# Mutating a minibinder against a Streptomyces protein-disulfide isomerase

The target is a protein-disulfide isomerase from Streptomyces.

Target sequence: MSDSSPARPVVIDVWCELQCPDCRTALDDVRALRARYGDRVDLRLRHFPLEKHKHSFAAAQAAEEALEQGKGWPFVEAVLDRVEELDRAGEPLLVDVARELGLDAEELDTALVDGRHILIVDADQAEGKAIGVTGTPTYVVDGERLDGGKSQEGLRERVEEITDRLLGDA

Starting binder: MTERERARAIARLAIAYFKNREHLSKEDIEAALAGMSPDDQIIFIHQYKYLLSQAGLEEEWNQ

Folding the sequences together gives this model.
């Protein structure tokens, strides 16, 4: 009898903002975690826009719309791959990425205007601050905060250690 | 319904009310709010006021 049945996946919160080059670097780890654990983990995007990054808040709102349309991580990855272009072009890049991914880009553009995701982005940012997130990327799994903003060395391995323990693989 | 899904639904409701506001009375908006939990009211009001601000109509909320 298999004990691999997913009762509830292990939640891994990834605190991120889309003008952060360190978050681009972390995508390799996100992909590796997804490949290793599949649906036994739930990799959740948590918004942590930085005021110093001009387009960070708009990009977070766009990512939330992409999540609602079912392509959250593909959107985040595509925007981070083009972070210098986001810095120069701003919101038009977000709409272009949505179109390239086959999302409803007009609806995404509308979402940036009508502010439908502002409270969700604000709530994520406030929670991040309350639990001590000071930079991106930051992982939270089983209440342990793992700061990737200073160094990402060994970070995925620690996430894997905690995840394996929670799944009973240890 | 998750908390995030609920927040999305209430924000969309506020947008719909705003788009139709020329055909709605103050009582219609008050009735909608009265049917919501306090947490849902916060979401609706924030979204509605945001749209008023974007349209240059902030003072309508205070009336």
């Amino acid at each position: 009898m298999s004990d691999s049945s997913p009762a509830r996946p292990v939640v891994i919160d990834v605190w991120c903002e889309l003008q952060c080059p360190d978050c681009r670097t972390a995508l390799d780890d996100v992909r590796a975690l997804r490949a290793r654990y599949g649906d036994r983990v739930d990799l959740r995007l948590r918004h942590f826009p930085l005021e110093k990054h001009k387009h960070s808040f708009a990009a977070a709102q766009a990512a939330e719309e992409a999540l609602e349309q079912g392509k959250g991580w593909p959107f985040v990855e595509a925007v981070l791959d083009r972070v210098e272009e986001l810095d120069r072009a701003g919101e038009p890049l977000l709409v272009d990425v949505a179109r390239e991914l086959g999302l409803d880009a007009e609806e995404l553009d509308t979402a940036l205007v009508d502010g439908r995701h502002i409270l969700i982005v604000d709530a994520d940012q406030a929670e991040g601050k309350a639990i001590g997130v000071t930079g991106t990327p930051t992982y939270v799994v089983d209440g342990e905060r793992l700061d990737g903003g200073k160094s990402q060395e060994g970070l995925r391995e620690r996430v894997e250690e905690i995840t394996d323990r929670l799944l009973g693989d240890a | 319904m998750t908390e995030r899904e609920r927040a999305r639904a209430i924000a969309r409701l506020a947008i719909a009310y705003f788009k139709n506001r020329e055909h709605l009375s103050k009582e219609d908006i008050e009735a909608a709010l009265a049917g919501m939990s306090p947490d849902d009211q916060i979401i609706f009001i924030h979204q509605y006021k945001y749209l008023l601000s974007q349209a240059g109509l902030e003072e309508e909320w205070n009336q």

Every structure and effect described here is a model's prediction, and none has been checked at the bench.

## Helix 1 and the target's charged surface

Introducing A11->F into the binder is predicted to lower its affinity sharply. A11 sits in the binder's first helix and rests against the target's R116. With phenylalanine there, the model cannot place the binder with any confidence. Alanine lets a helix lie very close to its partner, so my reading is that the ring has too little room.

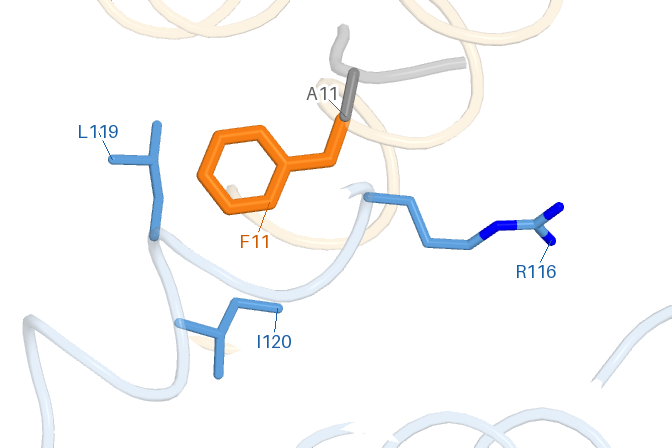
A11->F beside the target's R116, L119 and I120, with the old side chain in gray, the new one in orange and target residues in blue. The close-ups each come from a single predicted structure, whose polar contacts are dashed; only those that persist from model to model count as bonds in the text.

R4->N is likely a major setback. R4, near the start of the same helix, forms salt bridges with the target's E64 and D124 and leans on I120, although it also lies near the like charge of R46. The mutant has no reliable docked position. Asparagine is short and neutral, so it presumably cannot replace an arginine that reaches both carboxylates.

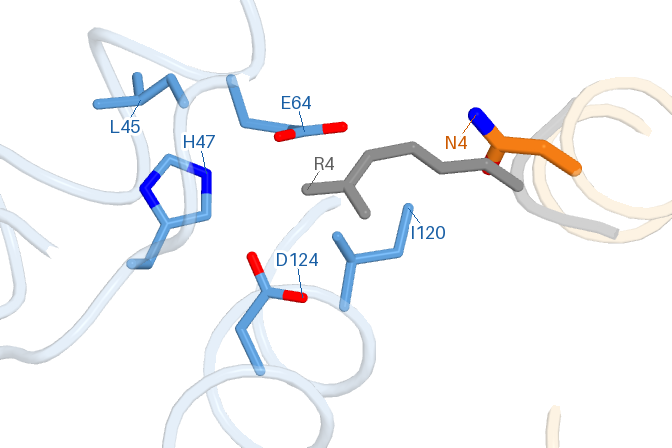
R4->N, overlaid on the earlier design's pose, with the target's H47, E64, I120 and D124.

The R8->E variant is expected to lose a great deal of affinity. One helical turn along from R4, the binder's R8 pairs with the target's E64 and lies against E68. Again no trustworthy complex emerges. The mutation puts a negative charge in front of these glutamates, which probably turns attraction into repulsion.

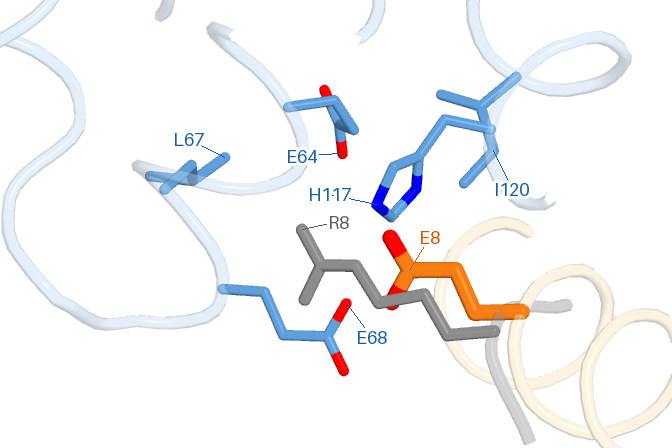
R8->E among the target's E64, L67, E68, H117 and I120.

Next to the best design so far, still the starting sequence, the R12->V variant is predicted to bind worse. The binder's R12 makes salt bridges with the target's E68 and E107, close to the positive R116, whereas valine keeps no stable contact at all. The binder's R8 picks up E68 and I120 and its I15 meets R116, while A7 leaves I120 and H46 leaves I118. Losing the charge could explain the drop, as could valine's poor fit in helices.

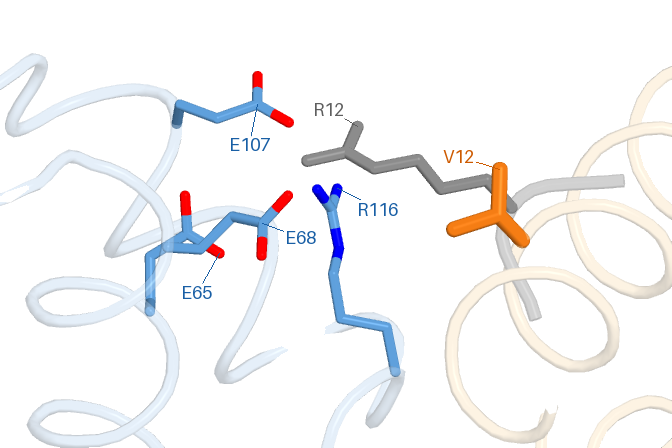
R12->V with the target's E65, E68, E107 and R116.

## Helix 3 and the edges of the interface

L51->I probably impairs binding. L51, in the binder's third helix, lies against the target's D114, and isoleucine does the same. The only contact lost is between the binder's H46 and the target's I118, so the contacts say little about the cause. Isoleucine branches right next to the backbone, which may suit this helical position less well.

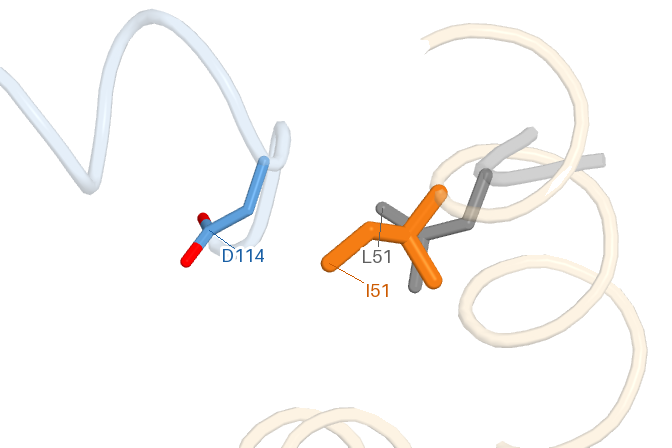
L51->I next to the target's D114.

Introducing R12->Y, back on helix 1, lowers the computed affinity. The salt bridges to the target's E68 and E107 give way to a tyrosine that touches and hydrogen bonds with E68 and R116. The binder's R8 and I15 gain the same contacts as in the valine mutant, while A7 loses I120 and A11 loses R116. Both replacements at position 12 are neutral and both fare worse, which suggests that positive charge is useful near these glutamates.

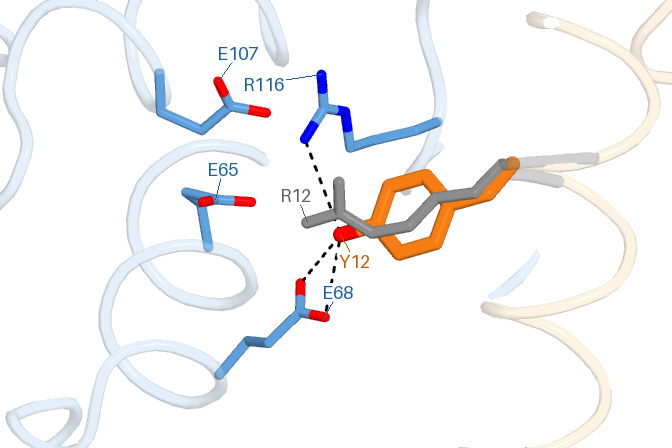
R12->Y with the target's E65, E68, E107 and R116.

I43->L is likely an improvement. In helix 3, either side chain sits against the target's L119, so this is a change of shape within a hydrophobic contact. The binder's R8 gains a salt bridge to E68 and contact with I120, and I15 reaches R116, while R12 lets go of E107 and H46 of I118.

The same gains appeared in both R12 mutants, so they cannot be the whole explanation. Leucine may simply fit L119 or its own helix better. This mutant becomes the best design so far, and I43->L is carried forward.

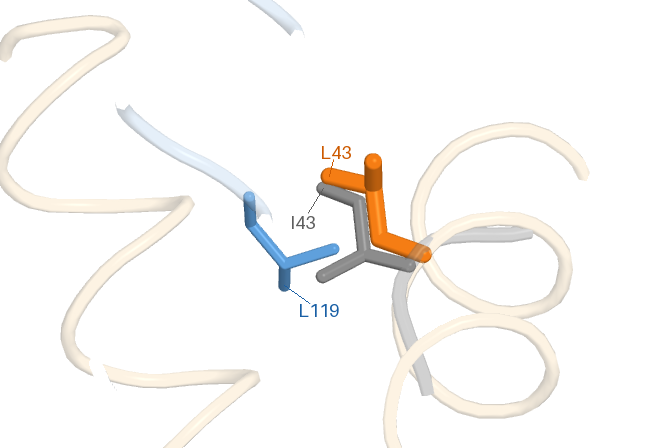
I43->L against the target's L119, with the old binder superimposed on the new pose.

## Helix 1 and the turn around the target's G115

The R4->Y variant loses much of its predicted affinity. Instead of pairing with the target's E64 and D124, the tyrosine lies on R44 and R46 and hydrogen bonds to the backbone of L45, and the binder shifts. Its R8 trades E68 for D124 and approaches the like-charged R46, while its E5 ends up near the target's D42. The binder's I15 also comes off D114, and L43 off L119. I infer that the salt bridges of R4 help hold the whole binder in register.

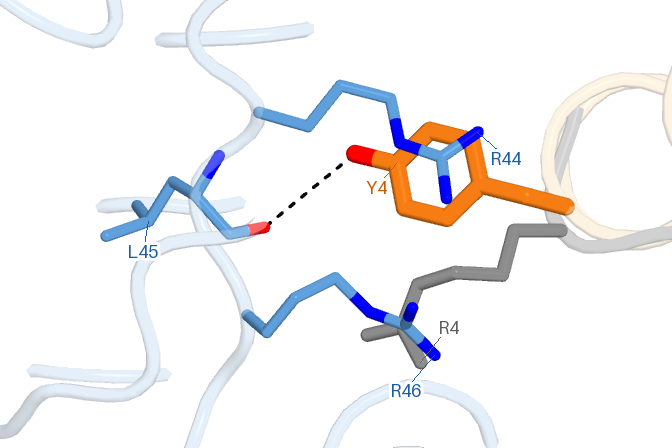
R4->Y near the target's R44, L45 and R46, with the old binder superimposed on the new pose.

Compared with the best design so far, the Q47->K variant is modelled as binding far worse. Q47, in helix 3, hydrogen bonds to the backbone of the target's D114 and G115, where a short loop joins two helices, and also touches I118. With lysine, the model finds no convincing pose. A charged amine is probably a poor substitute for a neutral amide tucked against backbone, especially with the target's R116 nearby.

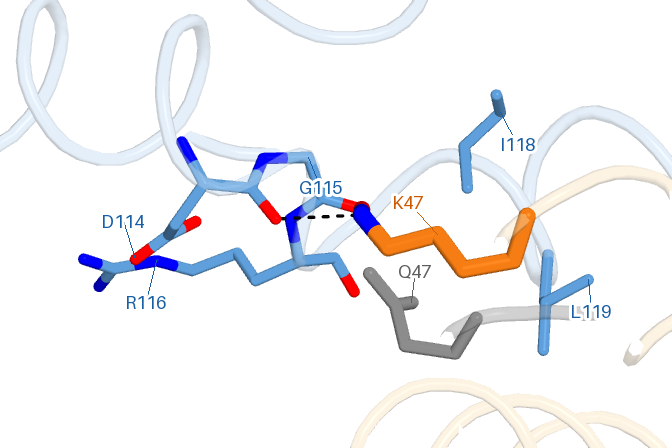
Q47->K with the target's D114, G115, R116, I118 and L119.

A11->F, now tried on top of I43->L, probably impairs binding severely. Here the alanine lies against the target's R116 and L119. The phenylalanine mutant docks in a different way, with the ring on D114, G115 and I118. Having fared badly in both backgrounds, the ring seems too large for the original arrangement.

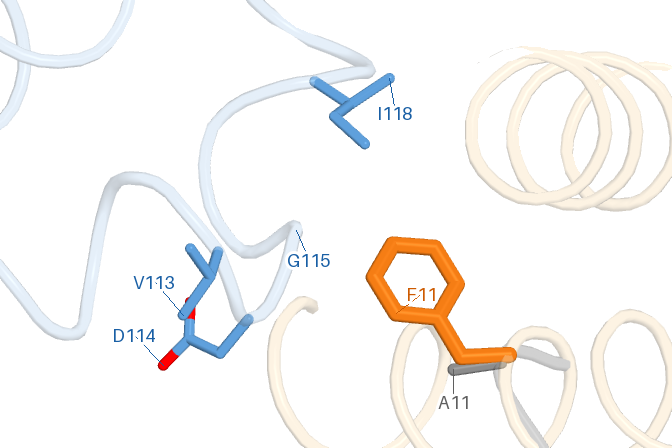
A11->F with the target's V113, D114, G115 and I118, the old binder being superimposed on the new pose.

Introducing Q47->Y is expected to lower affinity steeply. Like glutamine, tyrosine hydrogen bonds to the backbone of the target's D114 and G115 and touches I118, and it adds packing on G115 and L119. However, the binder's L43 and H46 both lose L119, and Y50 loses G115. The ring appears to make its contacts by crowding out its neighbours.

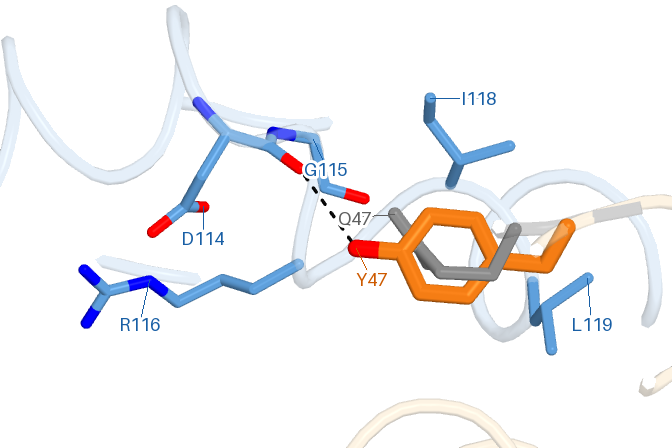
Q47->Y with the target's D114, G115, R116, I118 and L119.

Q47->T is likely a large setback. Where glutamine reached the backbone of the target's D114 and G115, threonine leaves the binder without a dependable pose. It is polar, but probably too short to span the gap. Taken together, the mutants at position 47 point to a need for glutamine's combination of reach, slimness and neutral hydrogen bonding.

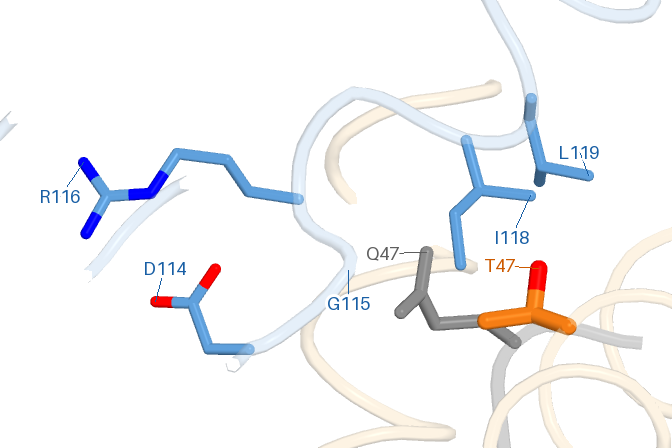
Q47->T with the target's D114, G115, R116, I118 and L119.

## The I118 and L119 patch and its surroundings

The Y50->R variant is predicted to lose affinity heavily. Y50, in helix 3, covers the target's G115 and I118 and hydrogen bonds to the backbone of L112. Arginine keeps only the I118 contact and forms a salt bridge with D122. The binder's Q47 moves from I118 to L119 and loses its hydrogen bond to D114. Glycine leaves the backbone exposed for a flat ring to lie on, and the new salt bridge apparently cannot make up for losing that fit.

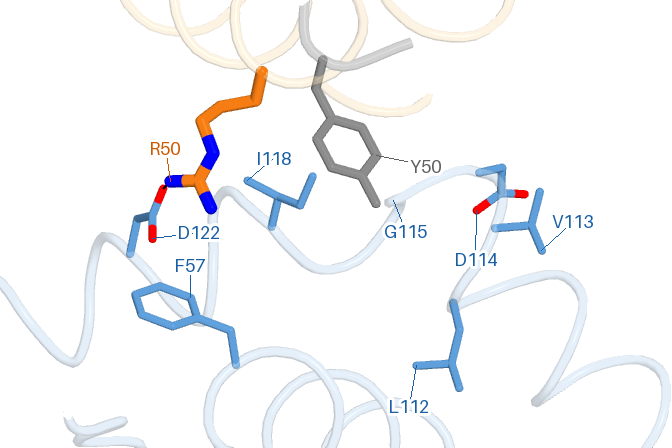
Y50->R with the target's L112, D114, G115, I118 and D122.

Set against the best design so far, the R4->L variant is computed to bind much worse. Leucine cannot form arginine's salt bridges to the target's E64 and D124, and the model settles on no clear placement. Small polar, aromatic and aliphatic replacements have now all fared badly here. That suggests the charge is worth keeping despite the target's nearby R46.

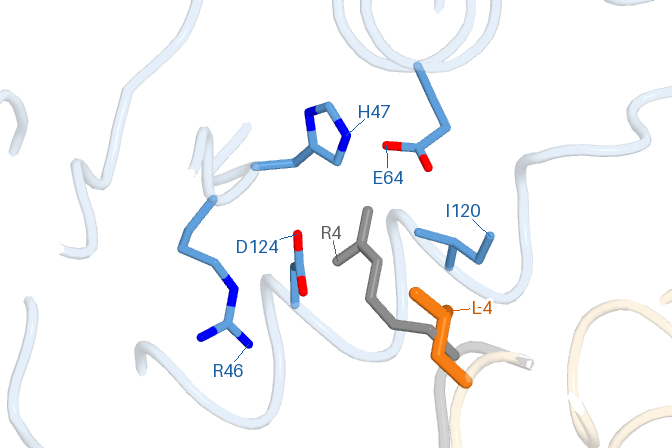
R4->L, overlaid on the earlier design's pose, with the target's R46, E64, I120 and D124.

L43->E probably weakens binding a great deal. Glutamate still touches the target's L119, as leucine did, so the contacts alone do not account for the result. A plausible cause is the cost of pulling a carboxylate out of water and pressing it against a hydrophobic side chain, on a target that is already acidic.

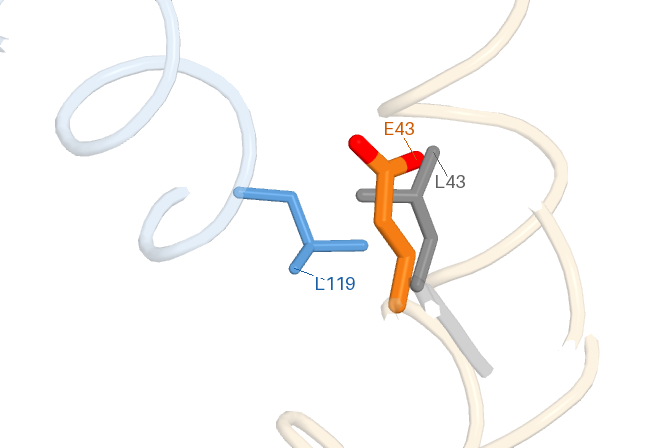
L43->E against the target's L119.

Introducing H46->K raises the predicted affinity. H46, in helix 3, rests on the target's L119 and hydrogen bonds to D122. Lysine keeps the L119 contact and turns the hydrogen bond into a salt bridge. The binder's Y50 also gains a hydrogen bond to the backbone of V113, while Q47 loses contact with I118.

Lysine seems well matched to this spot, with a hydrocarbon stem for the leucine and a charged tip for the aspartate. Unlike Y50->R, it reaches D122 while leaving the ring on G115. The best design so far now carries I43->L/H46->K.

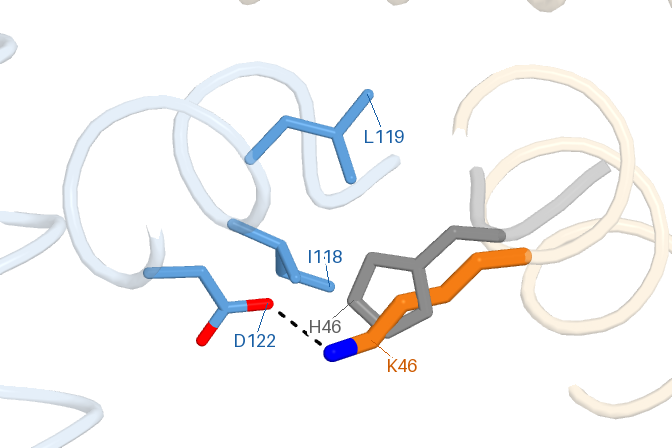
H46->K with the target's I118, L119 and D122.

Y50->F is likely a wash. Removing the hydroxyl costs the hydrogen bonds to the backbone of the target's L112 and V113, but the ring still lies on D114, G115 and I118. The binder's Q54 also forms a hydrogen bond to the V113 backbone, which may compensate. Together with the arginine mutant, this suggests that the ring matters more than the hydroxyl. The tyrosine stays.

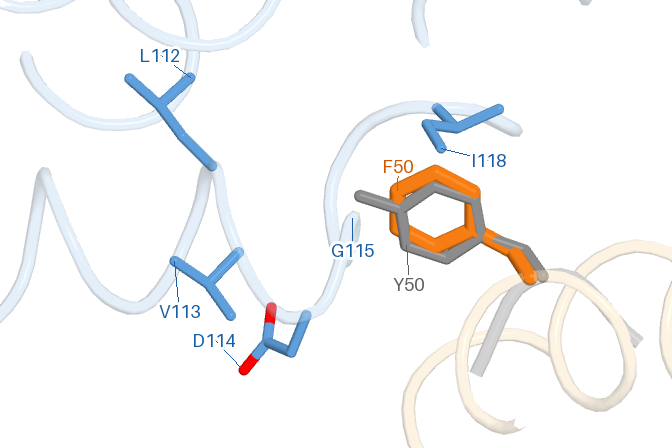
Y50->F with the target's L112, V113, D114, G115 and I118.

## The interface as a whole

The best design overall is I43->L/H46->K. It has a confidently modelled interface and is predicted to bind far better than the starting binder.

Final sequence: MTERERARAIARLAIAYFKNREHLSKEDIEAALAGMSPDDQILFIKQYKYLLSQAGLEEEWNQ

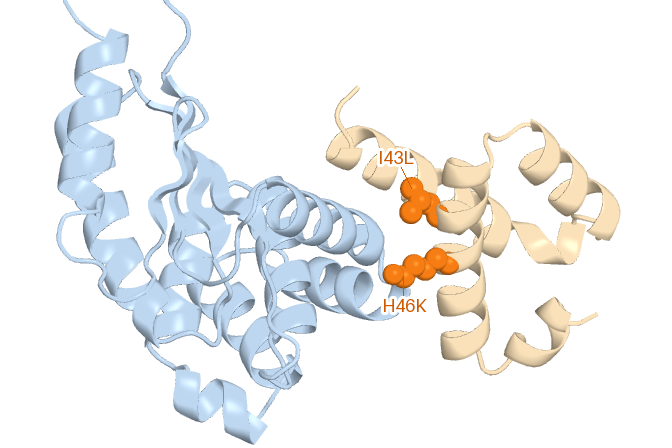
The final complex, with the target in pale blue, the binder in pale orange and the side chains changed by I43->L/H46->K as orange spheres.

On helix 1, the predictions favor arginine at binder positions 4 and 8, where it pairs with the target's acidic E64, E68 and D124. Arginine also beats valine and tyrosine at position 12, although it has no steady contact in the final model. Position 11 appears to need a small side chain, joining the binder's A7 and I10 against the target's L119.

On helix 3, they favor leucine at 43 against the target's L119, and lysine at 46 to span L119 and D122. Around the target's D114 and G115, they favor glutamine at 47 for backbone hydrogen bonds, an aromatic ring at 50 that also covers I118, and leucine over isoleucine at 51.

The changes to avoid, by these predictions, are negative charge at 8 or 43, loss of the positive charge at 4, added bulk at 11 or 47, and giving up the ring at 50. A new hydrogen bond or salt bridge is unlikely to pay off here if it disturbs the close fit along the target's D114 to L119 stretch.